A glutamate, set in a strand between a glutamine and a tyrosine, marks the site studied here on the HTH LytTR-type domain-containing protein from Mogibacterium. The binder is a nanobody.

Target sequence: MEKDGNGSKDVIPIITKERYCKIKVDEIEFIEQIESMLHIMTIEHQEYIFRGKIEDIVPIISGKSFYRVMKKLVVNFDNVQNMGKSTMNFVSGITYGIGRNNFLKARRAYKNYLYGYPPFLGREERHGSNVAETFEYQGREEDMEEE

Starting nanobody: DVQLVESGGGLVQAGGSLRVSCAASGRTFDDYNFGWFRQAPGKEREFVAAIKTRSNSMYYADSVKGRFTISRDSAKNTVYLQMNSLKPEDTAVYYCAARHPYTSIYWGYDDEYDYWGQGTQVTVSS

In silico complex, binder last:
């Protein structure tokens, strides 16, 4: 008898004035936070948009193949087909471009995922021991807020 | 509301490249999502590519993946379609379309788009 350890059957329930539906977690490609709205894209090119915060769904997707690329973006590595030049290319054919610093971290995390290591849902902790990198970055921004 | 005007169509040999542009006029360019559609003579209009302006995510029809690139320049209120490795079957009128984001929508269906341009002709000779 299976306990509820089967994450492939988990769902995110959506309850709004206009509809009640569910999103199968294993069909999710990425989750975006745009202002007060969550935007969830699935492998069938369907996008769900509803009021909420990424933190509200973290308990549902925790312990699975989800990686937090940046504060406003979580991706499901199970549905990433490959990494491009500065893009994540999803199995649906959607490509997602992100800033250079976040991309390099995501590509490293994706490599580890391909080797069987679980991805991180939170931002990667910085070691912070390199003062020279701090100087190099003070005039450059990773563009995490323009969206 | 937004008004869309395509340009950059023309005649090109098979294997060549062409870029078409879609100039958007209106005060809310960044609030729209954009798509390119095309219609060949005697055929129904078909989806080519779409871009979500606020997240920089893109979707392509299988027939153009790897050959076409959709992009935007928000400073110029312009959406582009770069078409490489063109084939005679790419000959069509190319339409730019725009929509506001909505819940539970499919990017590739033309009835999801509220605003349309007049189209620009692309002809690929063999």
């Amino acid at each position: 008898m299976e306990k509820d350890g089967n994450g492939s059957k988990d769902v995110i329930p959506i309850i709004t004035k206009e509809r009640y539906c569910k999103i199968k977690v294993d069909e999710i490609e990425f989750i975006e936070q745009i202002e007060s709205m969550l935007h969830i894209m699935t492998i069938e090119h369907q996008e769900y948009i509803f009021r909420g915060k990424i933190e509200d769904i973290v308990p549902i997707i925790s312990g699975k193949s989800f990686y937090r690329v940046m504060k406003k973006l979580v991706v499901n590595f199970d549905n990433v087909q490959n990494m491009g030049k500065s893009t994540m290319n999803f199995v649906s054919g959607i490509t997602y471009g992100i800033g250079r610093n976040n991309f390099l971290k995501a590509r490293r995390a994706y490599k580890n995922y391909l080797y069987g290591y679980p991805p991180f849902l939170g931002r990667e902790e910085r070691h912070g021991s390199n003062v020279a990198e701090t100087f190099e970055y003070q005039g450059r921004e990773e563009d995490m807020e323009e969206e | 509301d937004v008004q869309l005007v395509e340009s950059g169509g023309g005649l090109v040999q098979a294997g060549g490249s062409l870029r078409v542009s879609c100039a958007a006029s209106g005060r809310t360019f960044d609030d729209y999502n954009f798509g390119w559609f095309r219609q060949a003579p005697g055929k129904e209009r078909e989806f080519v590519a779409a871009i979500k302006t606020r997240s920089n995510s893109m979707y392509y029809a299988d027939s153009v993946k790897g050959r076409f690139t959709i992009s935007r320049d928000s400073a110029k209120n312009t959406v582009y379609l770069q078409m490489n490795s063109l084939k005679p079957e790419d000959t069509a009128v190319y339409y730019c379309a725009a929509r506001h984001p909505y819940t539970s929508i499919y990017w590739g269906y033309d009835d999801e788009y509220d605003y349309w341009g007049q189209g620009t002709q692309v002809t690929v000779s063999s």

All structures and changes in binding are computed, and none is confirmed by measurement. Numbering runs sequentially along each chain, without an antibody scheme. Each mutant is made from and compared with the working design, the best so far, initially the starting nanobody.

## Mutant 1

Tyr59→Lys/Tyr102→Phe, in the binder's CDR2 and CDR3 loops respectively, lowers predicted affinity. Neither the starting design nor the mutant docks convincingly, so contacts cannot explain the decline. Both mutations are dropped.

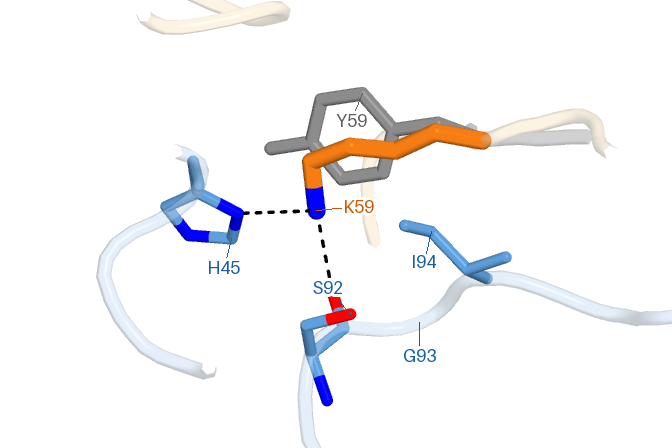
Tyr59→Lys near target His45, Ser92, Gly93 and Ile94, with the old side chain gray, the new one orange and the target blue. These views use one predicted model apiece and draw its polar contacts as dashes; the text counts only contacts that most of the models share.

## Mutant 2

With Ile105→Gly in CDR3, the modelled complex is far tighter. A credible pose emerges, in which Gly105 forms a backbone-to-backbone hydrogen bond with target Glu47. The isoleucine side chain may have hindered the loop's approach to this strand. This becomes the working design.

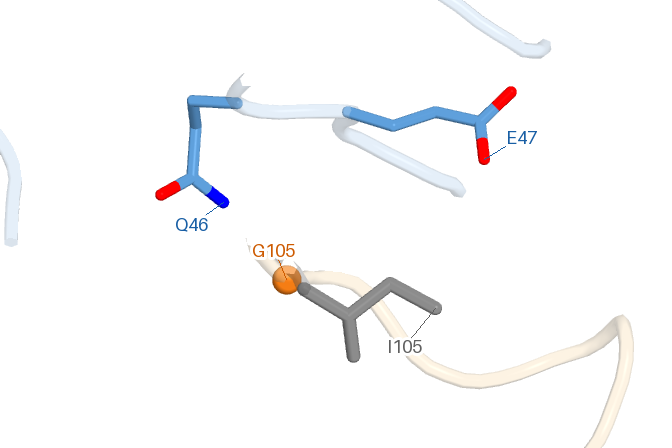
Ile105→Gly beside target Gln46 and Glu47.

## Mutant 3

Should Ser55→Arg be made in CDR2, recognition is predicted to deteriorate sharply. The serine hydrogen-bonds to target Glu32 and rests against target Tyr96, whereas the mutant has no reliable pose. Arginine is probably too large here, despite the nearby negative charge. Ser55 stays.

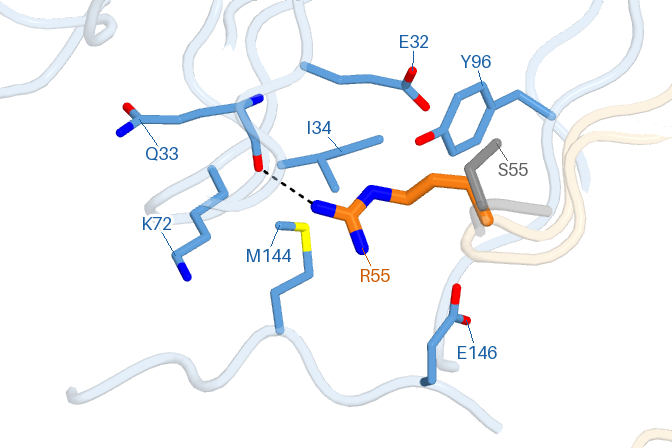
Ser55→Arg amid target residues including Glu32, Ile34 and Tyr96.

## Mutant 4

Carrying Trp107→Tyr in CDR3, the binder is expected to attach much less firmly. The tryptophan packs against target Met41, Glu47 and Ile94, hydrogen-bonds to Glu47 and pairs its backbone with His45. Tyrosine keeps only the Met41 contact. Binder Asn56 also loses its backbone pairing with target Gly97, and binder Tyr106 its contact with target Glu44 and hydrogen bond to Gln46. The large indole appears to anchor the interface and is retained.

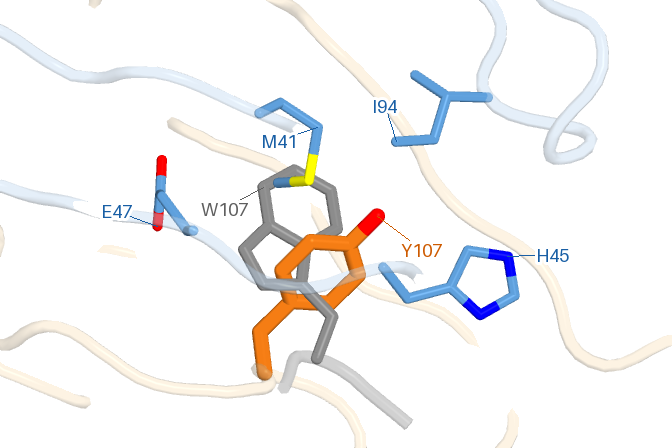
Trp107→Tyr with target Met41, His45, Glu47 and Ile94.

## Mutant 5

Tyr59→Thr behaves as a weaker binder in the prediction. Threonine still touches target His45 and Ile94 but lacks the tyrosine's hydrogen bond to His45, and binder Tyr106 disengages from target Gln46. The shorter side chain may cover this surface less well. Tyr59 stays.

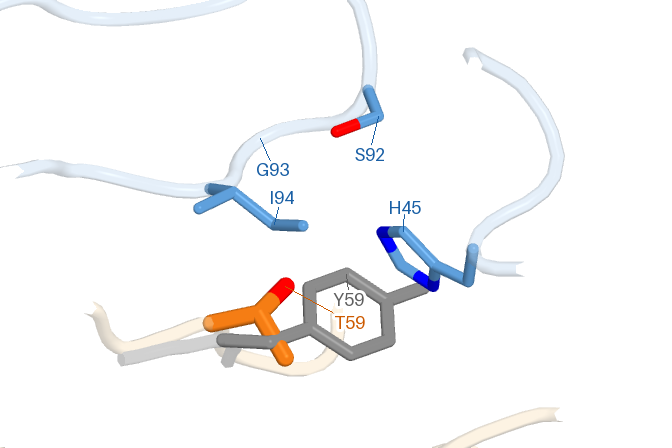
Tyr59→Thr near target His45 and Ile94.

## Mutant 6

Ser55→Thr/Tyr102→Phe shows reduced predicted binding. Threonine preserves the contacts with target Glu32 and Tyr96 and adds packing on Glu32 and Ile34. Phenylalanine lies against target Ile34, Met37 and His39, where tyrosine only grazed Ile49. The added contacts do not explain the loss, which cannot be assigned to either mutation. Neither is kept.

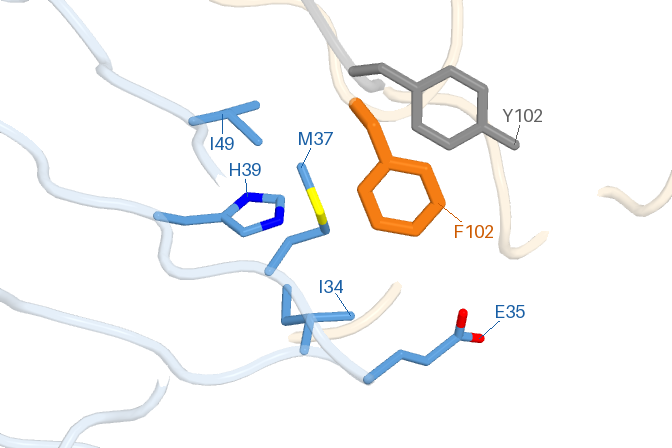
Tyr102→Phe near target Ile34, Met37, His39 and Ile49.

## Mutant 7

Ser104→Val in CDR3 sends predicted affinity steeply down. Serine hydrogen-bonds to target Arg19 and the backbone of Ile49, while valine merely packs against Arg19 and Tyr48. Binder Tyr106 also loses touch with target Glu44. The position seems to need a polar group, and the mutation is discarded.

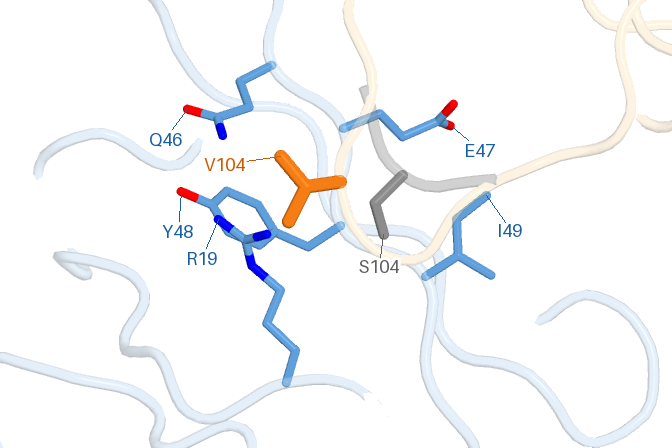
Ser104→Val near target Arg19, Tyr48 and Ile49.

## Mutant 8

The complex with Tyr106→Ala in CDR3 is computed to be tighter. Tyrosine packs on target Glu44, His45 and Gln46 and hydrogen-bonds to Gln46, whereas alanine touches only His45. However, target His45 gains a backbone hydrogen bond from binder Trp107 and packing from binder Tyr109. Removing the ring may let the loop settle better. Ala106 enters the working design.

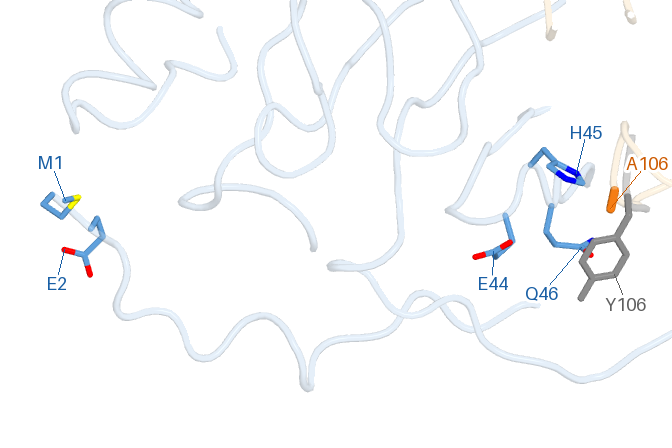
Tyr106→Ala beside target Glu44, His45 and Gln46.

## Mutant 9

If Lys52→Asn is introduced in CDR2, recognition is expected to worsen greatly. Lysine forms salt bridges with target Glu32 and Glu47, and both packs on and hydrogen-bonds to His39. Asparagine only brushes Glu47. Binder Ser55 loses its bond to Glu32, and Trp107 its newly gained bond to His45. The acidic pair appears to require a long, positive side chain, and Lys52 stays.

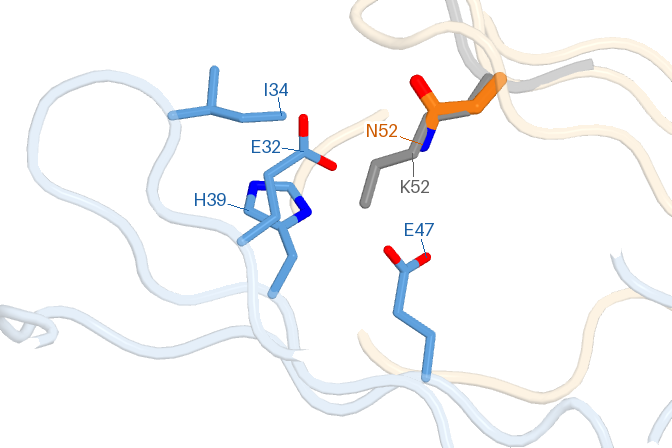
Lys52→Asn facing target Glu32, His39 and Glu47.

## Mutant 10

With Ser57→Ala/Ser104→Asp, the binder is predicted to attach more firmly. In CDR2, Ala57 packs on target Tyr96 as serine did. Asp104 replaces the hydrogen bond to target Arg19 with a salt bridge, keeps the bond to the Ile49 backbone and adds packing on Tyr48. Charge pairing is a plausible cause, although neither mutation is tested alone. Both are carried forward.

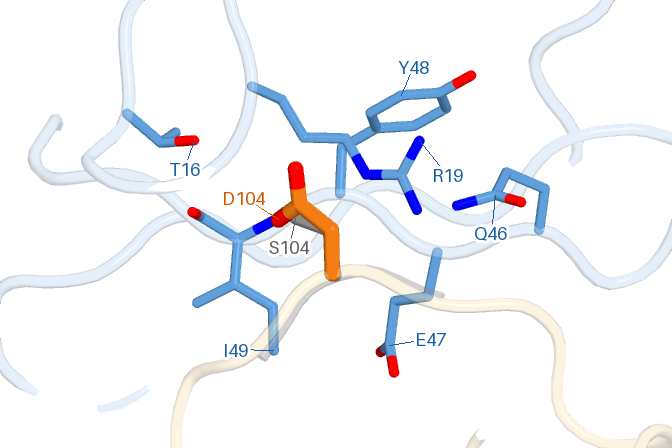
Ser104→Asp near target Arg19, Tyr48 and Ile49.

## Mutant 11

Met58→Ile/Tyr102→Trp/Ala106→Arg behaves as an improved binder in the model. Ile58, in CDR2, keeps the backbone pairing with target Thr95 and adds further hydrogen bonding there. Position 102, by now packed on target Met37, His39 and Ile49, trades Ile49 for Ile34 as tryptophan. Arg106 packs on target Gln46 instead of His45, and binder Gly105 gains a backbone hydrogen bond to Gln46.

Binder Trp107 stops packing on target Glu47, and binder Tyr109 leaves His45. The mutations' separate contributions are unknown, and all join the working design.

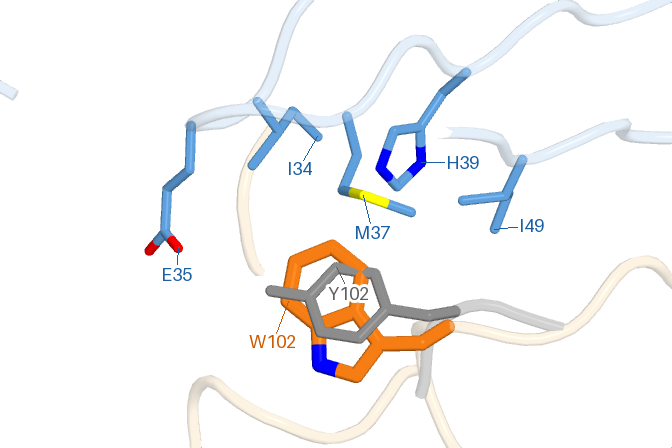
Tyr102→Trp near target Ile34, Met37, His39 and Ile49.

## Mutant 12

Gly108→Arg in CDR3 shows weaker computed binding. Glycine has no persistent contact, while arginine leans on target His45. Binder Trp107 regains packing on target Glu47, but Gly105 loses its bond to Gln46, suggesting that the added side chain shifts the loop. Gly108 stays.

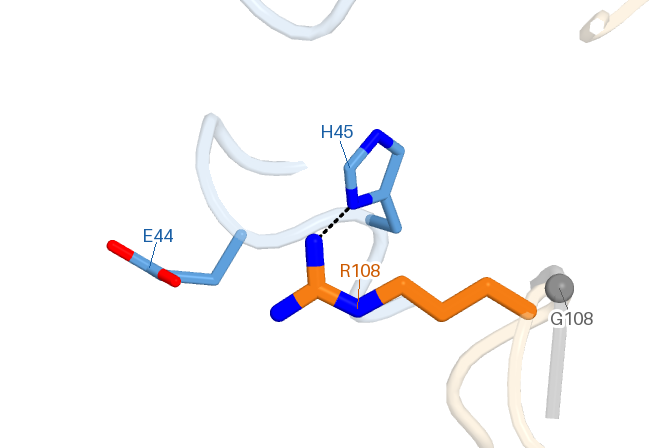
Gly108→Arg near target Glu44 and His45.

## Mutant 13

Asn56→Tyr/Ala57→Met/Gly105→Leu leaves predicted affinity about level. In CDR2, Tyr56 keeps the packing on target Tyr96 and Gly97 and the backbone pairing with Gly97, but lacks asparagine's additional bond to that backbone. Met57 extends beyond Tyr96 to target Phe30, Met41 and Ile94. Leu105 preserves the backbone bonds to target Gln46 and Glu47, so glycine is not essential for them.

Binder Trp107 regains packing on target Glu47, while binder Ser55, Trp102 and Arg106 lose it on target Tyr96, Met37 and Gln46, respectively. Gains and losses may cancel, and the working design is unchanged.

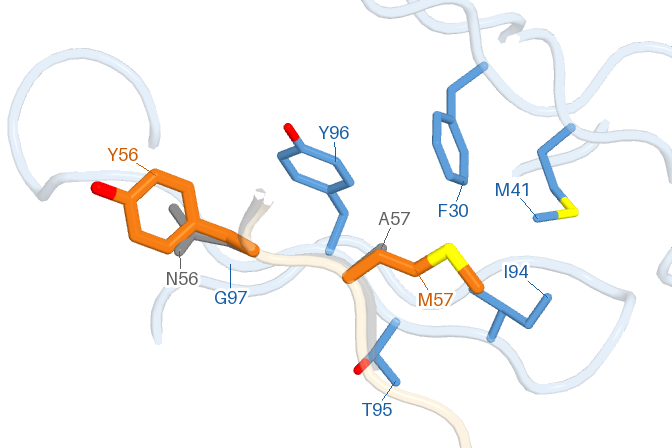
Asn56→Tyr/Ala57→Met near target Phe30, Met41, Ile94, Tyr96 and Gly97.

## Mutant 14

Pro101→Leu in CDR3 gives a tighter predicted complex. Proline makes no lasting contact, whereas leucine packs on target His39, although binder Ser55 no longer rests on target Tyr96. The new packing, or a less constrained backbone, may account for the gain. Leu101 is carried forward.

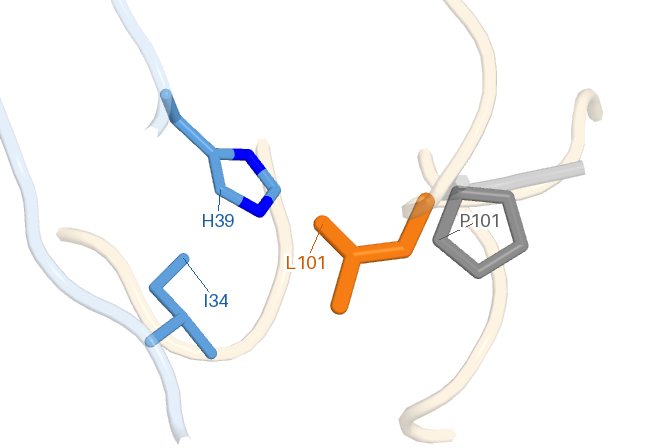
Pro101→Leu near target Ile34 and His39.

## Mutant 15

Should Tyr59→Phe be made, recognition is expected to remain essentially unaltered. Phenylalanine loses the hydrogen bond to target His45 but keeps the packing on His45, Gly93 and Ile94. Together with the decline for threonine, this suggests that the ring matters more than the hydroxyl. Tyr59 is retained.

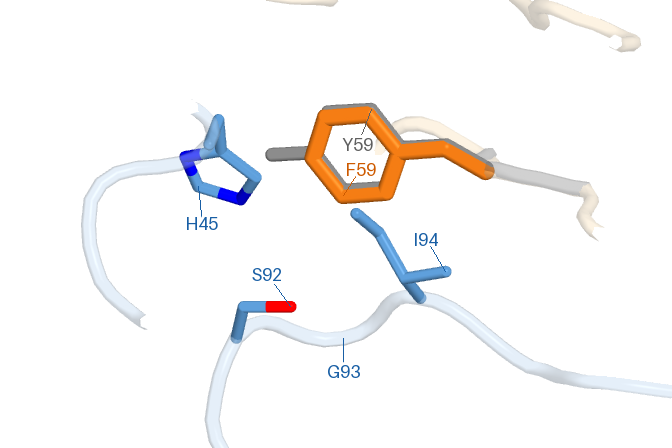
Tyr59→Phe near target His45, Gly93 and Ile94.

## What the predictions favor

The best design is mutant 14, which carries Ser57→Ala/Met58→Ile/Pro101→Leu/Tyr102→Trp/Ser104→Asp/Ile105→Gly/Tyr106→Arg relative to the start. It has a confidently modelled interface and far better predicted binding than the starting nanobody.

Final sequence: DVQLVESGGGLVQAGGSLRVSCAASGRTFDDYNFGWFRQAPGKEREFVAAIKTRSNAIYYADSVKGRFTISRDSAKNTVYLQMNSLKPEDTAVYYCAARHLWTDGRWGYDDEYDYWGQGTQVTVSS

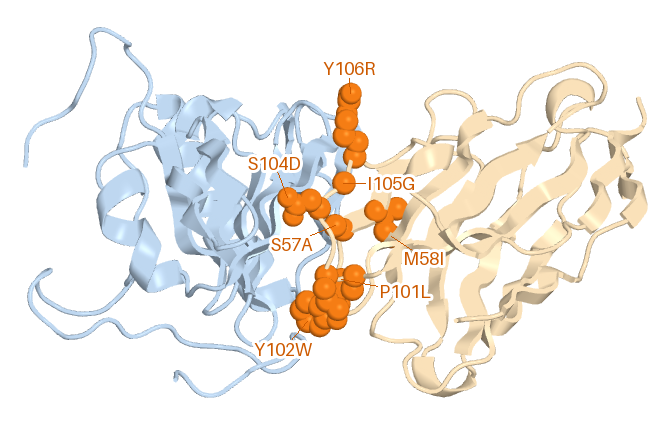
The final complex, with the target pale blue, the binder pale orange and side chains that differ from the start as orange spheres.

The predictions favor a binder that hydrogen-bonds along the target's backbone, through binder positions 105 and 107 at target Glu47 and His45, and positions 56 and 58 at target Gly97 and Thr95. They favor matched charges, with Lys52 reaching target Glu32 and Glu47, and a small polar or acidic residue at 104 facing target Arg19. Binder Arg54 also pairs with target Glu35, though it is never varied.

The favored packing comes from Trp107 on target Met41 and Ile94, an aromatic ring at 59 over target His45 and Ile94, and Leu101 on target His39. Trp102 covers target Ile34 and Met37, but its benefit is not isolated.

On the binder, the predictions argue against a short neutral residue at 52, arginine at 55 or 108, threonine at 59, valine at 104, isoleucine at 105, and tyrosine at 106 or 107. Extra contacts alone do not ensure better predicted binding, and a smaller side chain can help where it appears to let the backbone pair with the target.